The target is argininosuccinate synthase from Leptospira, possibly a single domain of it.

Target sequence: MKYKLSQELRSHFESLLRRMGRNSLNLLQKTKTIVSYSGGKDSTLVLFFYEYLHKEYNCPSPYVFHFNHEIRNNEDEEKQMETFIRSRFSDFSFIKKKFLSLLPI

Starting minibinder sequence: MSRAERYAELAKKEGLDAVVMAIRHPRGDYILAVIQKAPASPAEAEEIAEIGKNIAKEVFGISSDRDIRADADILENGKDYVLLFFVLKQ

In silico complex, binder last:
């Protein structure tokens, strides 16, 4: 059910592939990639696009990378986001990192 | 050639098949996210991290370790080794 796409969305993804060209698709079919995920609608649509590529064109599933900037207390939002990604895109490897843990002394 | 592509190219010369993404921070700092196969041992993990740090320094033109920090982690699947290089704005 979650794999069934509307005709509009499928047409959109196929249009993107046509504009990218066959050489780009061939590269995607051979290359493991990292997808940056912010939790917004645009980044979520990118995940659906990579799911489409994985299912329909046998592309390797991506790493999903989320970088938590920790500008504000967002612990509940980050938990909900992680739960969503791990359950909905269970074939994708999810990586979450915190910006403040990387700051220099 | 992008910084991520330069890293992957240099890593391949060291026998490492790395998937790399450069992350731009609004302040001008950079983070390289580097993912490769998990090492067989802690000693190999340290060696790969040191090689990766030297590659990151070359890619960004850094001569001092004070301008770069590294984070290393093996994912829960036990198969993937993640290096993050936080590169300070020059």
């Amino acid at each position: 059910m979650k794999y069934k796409l509307s005709q509009e969305l499928r047409s959109h993804f196929e249009s993107l592939l046509r504009r990218m060209g066959r050489n780009s698709l061939n590269l995607l079919q051979k290359t493991k990639t990292i997808v940056s995920y912010s939790g917004g609608k645009d980044s979520t649509l990118v995940l659906f696009f990579y799911e489409y590529l994985h299912k329909e064109y046998n592309c390797p599933s991506p790493y999903v990378f989320h970088f938590n900037h920790e500008i504000r207390n967002n612990e509940d939002e980050e938990k909900q986001m992680e739960t969503f990604i791990r359950s909905r895109f269970s074939d994708f490897s999810f990586i979450k990192k915190k910006f403040l843990s990387l700051l220099p002394i | 050639m992008s910084r991520a592509e330069r890293y992957a190219e240099l890593a391949k010369k060291e026998g490492l098949d790395a998937v790399v993404m450069a992350i731009r921070h609004p302040r001008g700092d950079y983070i390289l996210a580097v993912i490769q196969k998990a090492p067989a041992s802690p000693a190999e993990a340290e060696e790969i991290a040191e090689i990766g740090k030297n590659i990151a320094k070359e890619v960004f033109g850094i001569s001092s370790d004070r301008d770069i920090r590294a984070d290393a982690d093996i994912l829960e699947n036990g198969k993937d080794y993640v290096l993050l290089f936080f590169v300070l704005k020059q």

All structures and binding outcomes here are predictions, obtained by evaluating modelled interfaces rather than by measurement.

## Step 1: Asp71, Asp73 and Leu88

D71S/D73L/L88V is expected to reduce affinity sharply relative to the starting design, the initial reference. In that design, binder Asp71 and Asp73 both form salt bridges with target Lys97, while Leu88 rests against target Pro104. The variant has no reliable modelled placement. Neither serine nor leucine can balance the lysine's charge, which is a plausible cause, although the shorter residue at 88 may contribute.

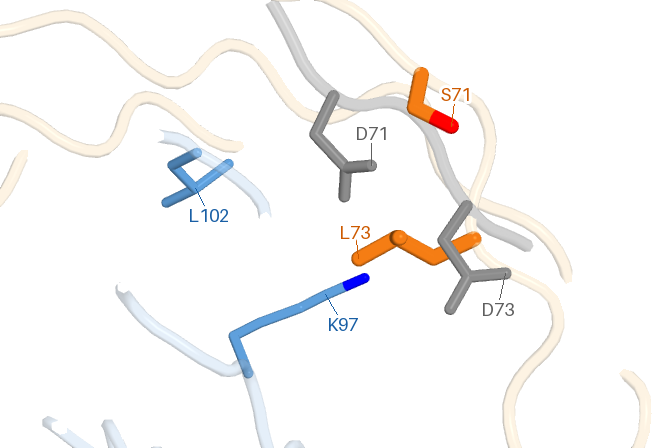
D73L and D71S near target Lys97 and Leu102, overlaid on the reference pose, with old side chains gray, new ones orange and target residues blue. Here and below, any dashes link polar atoms that lie close in one sampled model; only those that persist from model to model count as bonds in the text.

## Step 2: His25, Arg27 and Asp80

The calculation strongly disfavors H25S/R27S/D80T. In the reference, binder His25 lies against target Phe99, Arg27 grazes Phe99 and Leu103, and Asp80 hydrogen-bonds to target Tyr63. The model cannot place the variant with confidence. These small, neutral replacements may fail to reach the partners of the original loop residues.

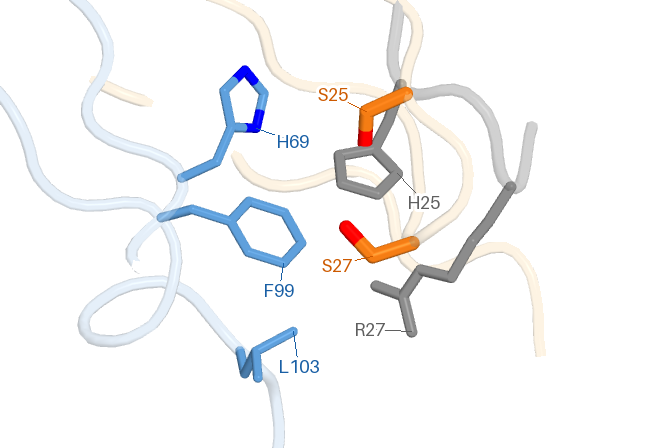
H25S and R27S overlaid on the reference pose, beside target His69, Phe99 and Leu103.

## Step 3: Val20, Glu76 and Leu84

V20I/E76L/L84F is much less likely to bind, by the model. Binder Val20 and Glu76 have little contact with the target, whereas Leu84 sits among target Phe65, Lys97 and Leu102. No dependable complex emerges, so crowding by the rigid phenylalanine ring at this central position is only a suspicion.

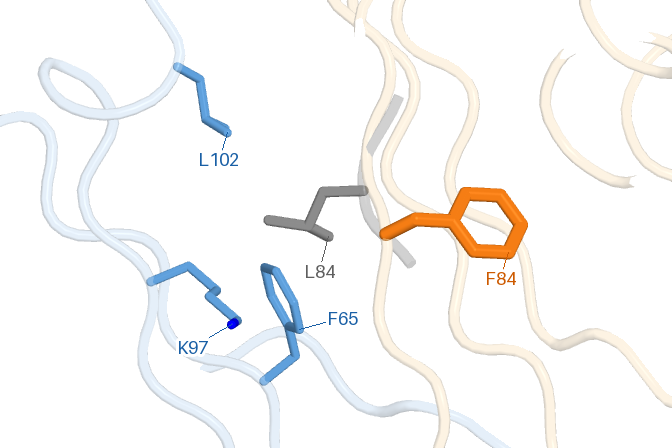
L84F overlaid on the reference pose, among target Phe65, Lys97 and Leu102.

## Step 4: Val19, Asp71 and Leu84

V19I/D71G/L84Y is disfavored by the calculation. Binder Ile19 keeps target Lys32 and Ile34 but loses Thr33. Gly71 gives up the salt bridge to target Lys97, and Tyr84 retains target Phe65 and Lys97 while exchanging Leu102 for Ile95. An aromatic ring can therefore be accommodated at 84, but the new contacts apparently do not compensate for the lost charge pair and packing.

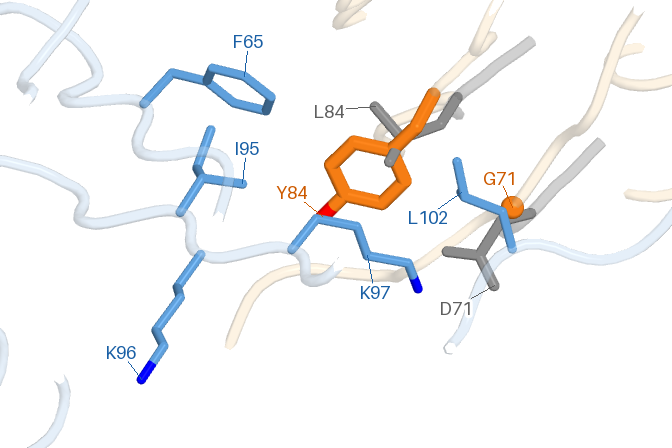
L84Y and D71G with target Phe65, Ile95, Lys97 and Leu102.

## Step 5: Val20, Arg27 and Asn77

A large drop in affinity is expected for V20L/R27V/N77S, whose position on the target is left unresolved. The original binder residues make only glancing contacts: Val20 with target Ile34, Arg27 with Phe99 and Leu103, and Asn77 with Ser93. These contacts do not explain so large an effect.

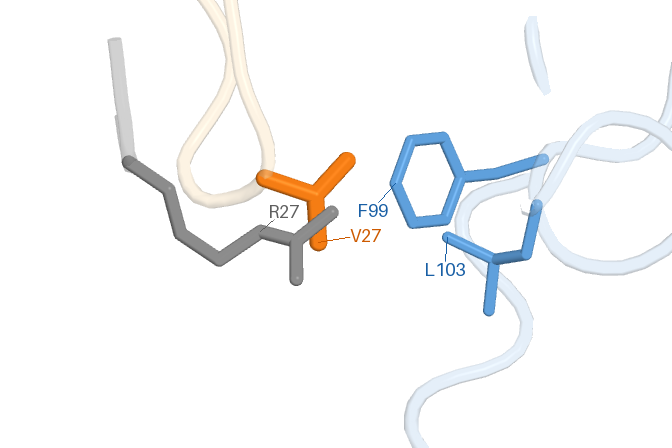
R27V overlaid on the reference pose, near target Phe99 and Leu103.

## Step 6: Val19, Ala33 and Arg69

With V19L/A33E/R69M, the model finds binding less likely. Binder Leu19 adds target Tyr63 to the valine's contacts, and Met69 moves from target Pro104 to Phe99 and Leu102. Glu33 lies against target Phe65, as the alanine does. Placing a carboxylate against that nonpolar ring may cost more in lost hydration than the added hydrophobic contacts return.

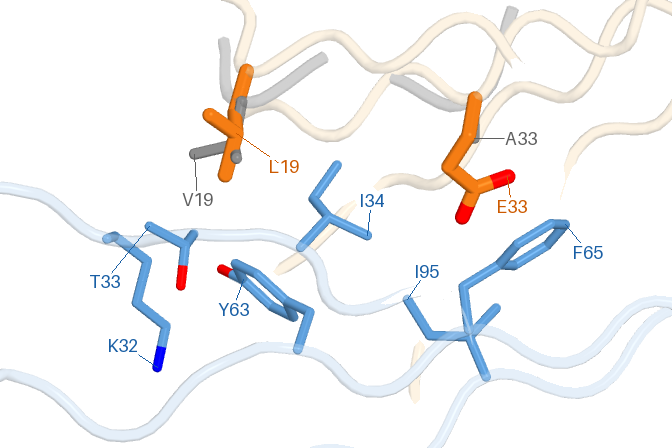
V19L and A33E with target Lys32, Thr33, Ile34, Tyr63 and Phe65.

## Step 7: Asp73, Glu76 and Asp80

D73N/E76L/D80Y is heavily disfavored by the calculation and yields no credible binding geometry. Asparagine preserves the shape of binder Asp73 but removes the charge that pairs with target Lys97. Tyrosine replaces the compact Asp80, a hydrogen-bond partner of target Tyr63, with a bulky ring. Either seems a likelier cause than the replacement of binder Glu76, which has no persistent target contact.

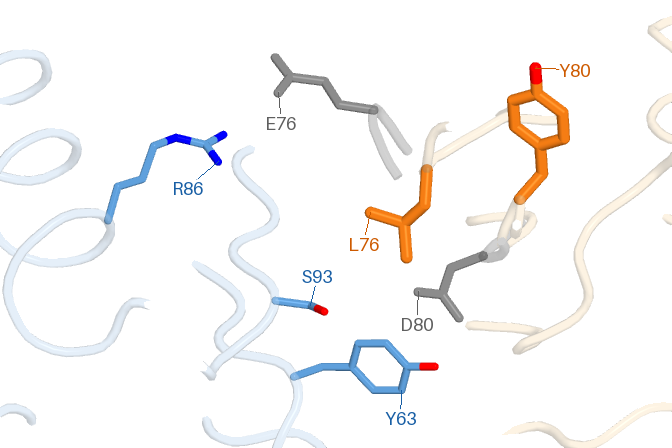
E76L and D80Y overlaid on the reference pose, near target Tyr63, Arg86 and Ser93.

## Step 8: Arg27, Ile31 and Asp73

R27A/I31E/D73S is expected to reduce affinity greatly, and its docking is uncertain. In the reference, binder Ile31 meets target Phe67 and Leu102, a hydrophobic setting poorly suited to glutamate. The variant also drops the light contacts of Arg27 and again removes the Asp73 salt bridge to target Lys97. The repeated losses suggest that this charge matters, though it is never changed alone.

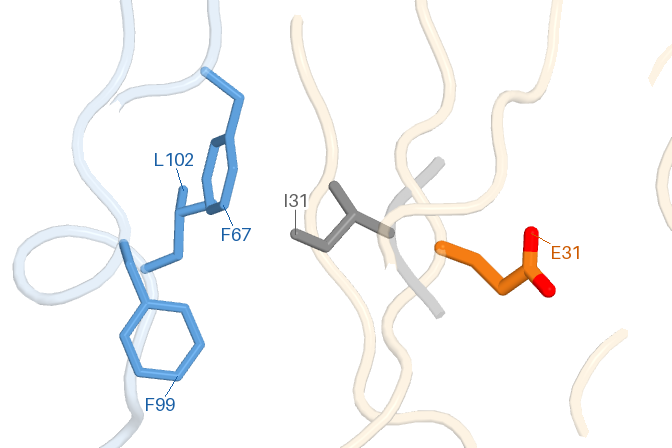
I31E beside target Phe67, Phe99 and Leu102.

## Step 9: Ile35, Arg69 and Phe86

I35V/R69K/F86Y is expected to enhance affinity and becomes the reference, carrying all three replacements forward. Binder Val35 keeps target Ile34 and Tyr63 but releases Ile95. Lys69 only brushes target Leu102 and Pro104, whereas arginine makes firmer contact with the proline. Tyr86 preserves the aromatic contact with target Phe99 and Leu102. These conservative changes add no obvious interaction, so the contacts leave the gain unexplained.

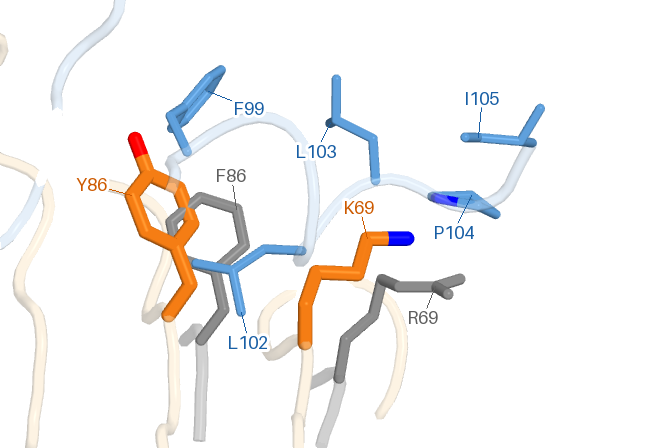
F86Y and R69K with target Phe99, Leu102, Leu103 and Pro104.

## Step 10: Ile31, Lys69 and Leu84

By the model, I31P/K69R/L84R is far less likely to bind than the new reference, and no settled pose is found. Proline replaces binder Ile31, which contacts target Phe67, and lacks the backbone NH used in strand pairing. Arg84 would bring a positive charge next to target Lys97 and its hydrophobic neighbours. Both are plausible liabilities, and they obscure any effect of restoring Arg69.

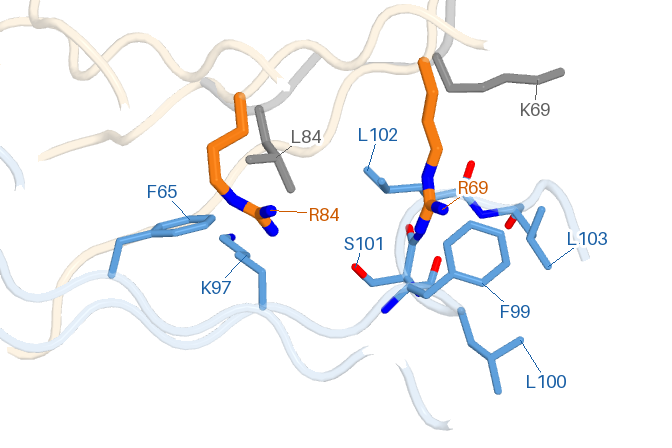
L84R and K69R overlaid on the reference pose, near target Phe65, Lys97, Phe99 and Leu102.

## Step 11: Ile31, Val35 and Asp80

The calculation disfavors I31L/V35F/D80W. Binder Leu31 and Phe35 lose the steady contacts their predecessors make with target Phe67, Ile34 and Tyr63. Trp80 touches target Tyr63 and Ser93 but forfeits the hydrogen bond. The binder shifts, bringing its Tyr30 against target Phe65 and Phe67 while its Ile23, Ala33 and Leu84 leave Phe65. The added bulk seems to displace the interface rather than fill it.

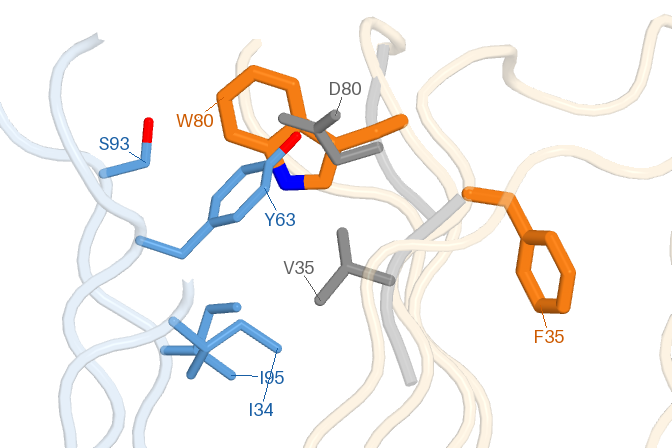
D80W and V35F with target Ile34, Tyr63, Ser93 and Ile95.

## Step 12: Ala33, Asp71 and Asp80

For A33W/D71V/D80V, the expected reduction in affinity is large. Binder Trp33 fails to keep the alanine's contact with target Phe65. Val71 and Val80 only skim target Lys97 and Tyr63, respectively, without the salt bridge or hydrogen bond. The binder also moves, separating its Ile31 from target Phe67 and its Leu84 from Phe65. Greater hydrophobicity appears to be a poor substitute for matched polar partners.

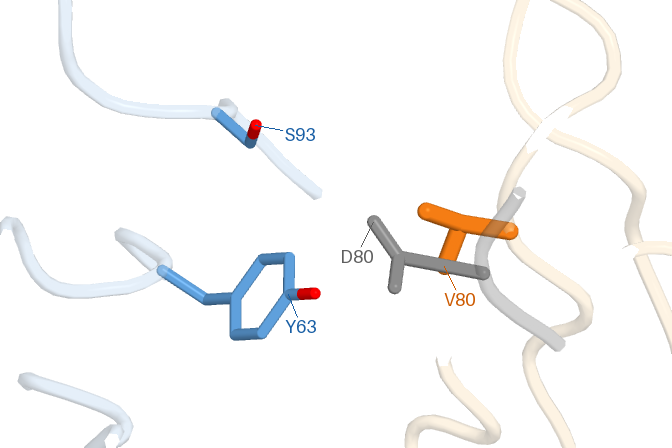
D80V beside target Tyr63 and Ser93.

## Step 13: Leu75, Val82 and Tyr86

L75Y/V82L/Y86E makes binding much less likely, by the model, and leaves the complex poorly defined. Binder Leu75 and Val82 both rest on target Ile95, where larger side chains may compete for room. Glu86 would also substitute a charge for the ring that covers target Phe99 and Leu102. Their separate effects cannot be distinguished.

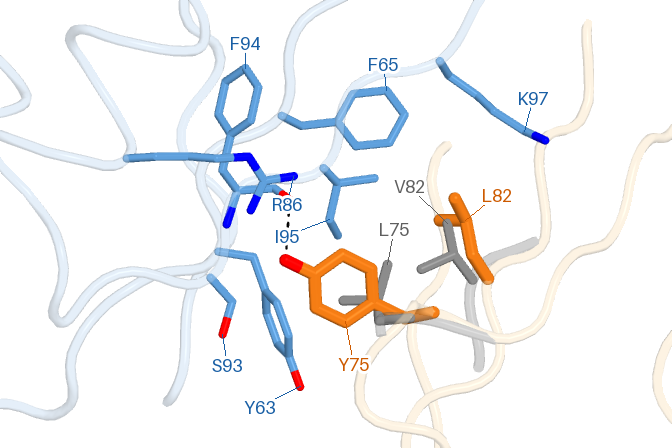
L75Y and V82L overlaid on the reference pose, around target Tyr63, Ile95 and Lys97.

## Step 14: Met21, Ile31 and Val35

M21V/I31W/V35W is strongly disfavored, with no trustworthy placement in the calculation. Binder Met21 spans target Ile34, Ser36 and Phe65, a reach that valine probably cannot match. The tryptophans may be too large where binder Ile31 meets target Phe67 and Val35 meets target Ile34 and Tyr63, consistent with the result for Phe35 in step 11.

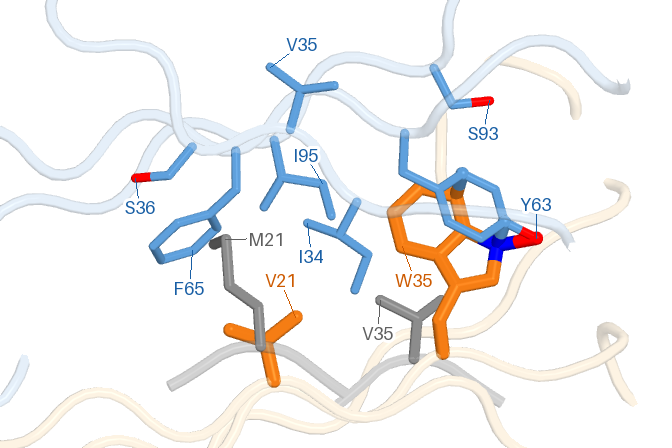
V35W and M21V overlaid on the reference pose, near target Ile34, Ser36, Tyr63 and Phe65.

## Step 15: Leu75, Glu76 and Val82

The calculation favors L75I/E76K/V82S, which becomes the reference with all three replacements retained. Binder Ile75 adds target Tyr63 to its Ile95 contact, and Ser82 stays against target Ile95 while gaining a hydrogen bond to Lys97. In the preceding reference, Glu76 forms a salt bridge with target Arg86; Lys76 instead sets a like charge against it.

The pose shifts too. Binder Tyr30 and Leu32 gain target Phe65 and Ile34, respectively, while binder Ile23 and Ile31 lose Phe65 and Phe67. The new packing and hydrogen bond may outweigh the repulsion, but no single replacement can be credited.

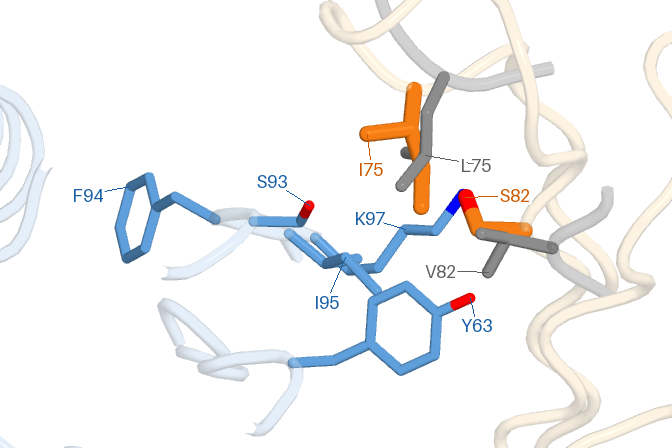
L75I and V82S with target Tyr63, Ile95 and Lys97.

## Step 16: Val34, Lys69 and Asp80

V34I/K69Y/D80E is expected to reduce affinity. Binder Ile34 adds target Ile34 to its Tyr63 and Ile95 contacts, Tyr69 adds target Pro104 to Leu102, and Glu80 keeps the hydrogen bond to target Tyr63. Elsewhere, binder Leu32 loses target Ile95, Lys76 leaves target Arg86, and Asn77 loses its hydrogen bond to target Ser93. The longer side chains may disturb their neighbours, although the contacts give no clear explanation.

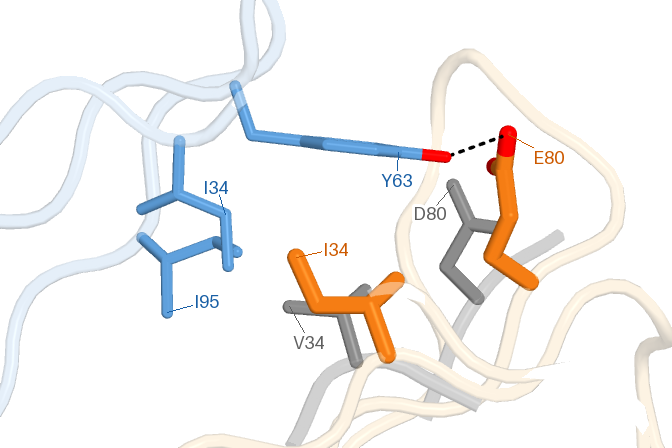
V34I and D80E with target Ile34, Tyr63 and Ile95.

## Step 17: Lys69, Asp71 and Lys76

The model rates K69M/D71I/K76E as much less likely to bind and gives it no firm orientation. Glu76 could restore attraction to target Arg86, but Ile71 removes a salt bridge to target Lys97, and Met69 alters the side chain lying against target Leu102. Every variant lacking binder Asp71 fares worse than its reference, making that replacement the leading suspect.

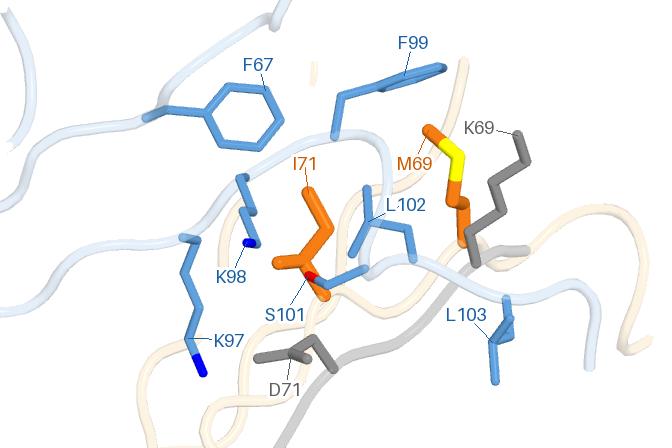
K69M and D71I overlaid on the reference pose, near target Lys97, Phe99 and Leu102.

## Step 18: Val19, Leu84 and Tyr86

V19A/L84V/Y86H is expected to reduce affinity substantially, and its binding mode remains undetermined. In the reference, binder Val19 contacts target Lys32, Thr33, Ile34 and Tyr63; Leu84 contacts Phe67, Lys97 and Leu102; and Tyr86 contacts Phe99 and Leu102. Each replacement is smaller, so the variant probably loses nonpolar contact across the sheet.

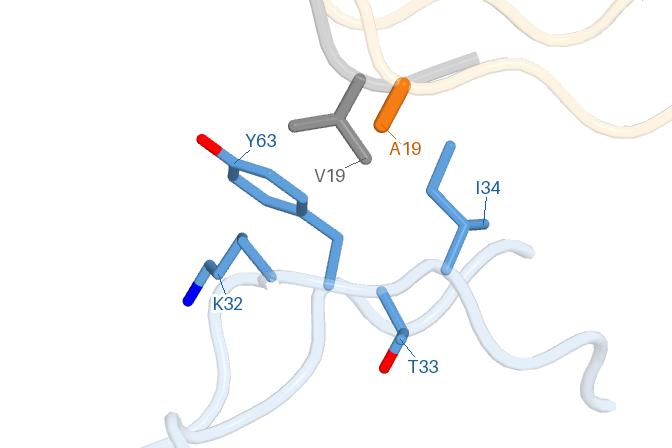
V19A overlaid on the reference pose, beside target Lys32, Thr33, Ile34 and Tyr63.

## The resulting design and the target's preferences

The best design is that of step 15, which combines I35V/R69K/F86Y with L75I/E76K/V82S. Its interface is modelled with confidence, and it is expected to bind far better than the starting design.

Final sequence: MSRAERYAELAKKEGLDAVVMAIRHPRGDYILAVVQKAPASPAEAEEIAEIGKNIAKEVFGISSDRDIKADADIIKNGKDYSLLFYVLKQ

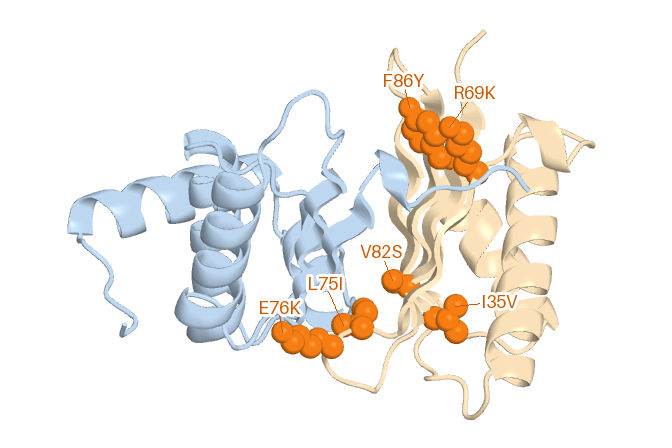
The final complex, with the target pale blue, the binder pale orange and side chains that differ from the start shown as orange spheres.

The predictions favor a binder sheet that covers the target's hydrophobic strands with closely fitted side chains. Binder Val19, Met21, Tyr30, Leu32, Val34 and Ile75 together cover target Ile34, Tyr63, Phe65, Phe67 and Ile95. Leucine at binder position 84 and an aromatic residue at 86, here tyrosine, extend that surface to target Phe99 and Leu102, with Lys69 and Leu88 alongside. Binder Ala70 adds a backbone hydrogen bond to target Leu103.

The favored polar groups have specific partners. Binder Asp71 and Asp73 supply negative charge to target Lys97, and Ser82 offers it a hydroxyl. Binder Asp80 and Gln36 hydrogen-bond to target Tyr63, and Asn77 to target Ser93. Binder Lys76 is retained, but its proximity to target Arg86 gives little reason to copy it.

Because the replacements come in groups, the preferences at individual positions remain inferences. The predictions argue against neutralizing binder Asp71 or Asp73, replacing Asp80 even with glutamate, or changing the size of Val19 or Leu84. They also disfavor bulky rings at binder positions 31, 33 and 35, and charges at 31, 33, 84 and 86. Overall, they favor moderate hydrophobic packing that keeps the polar contacts to target Lys97 and Tyr63 intact.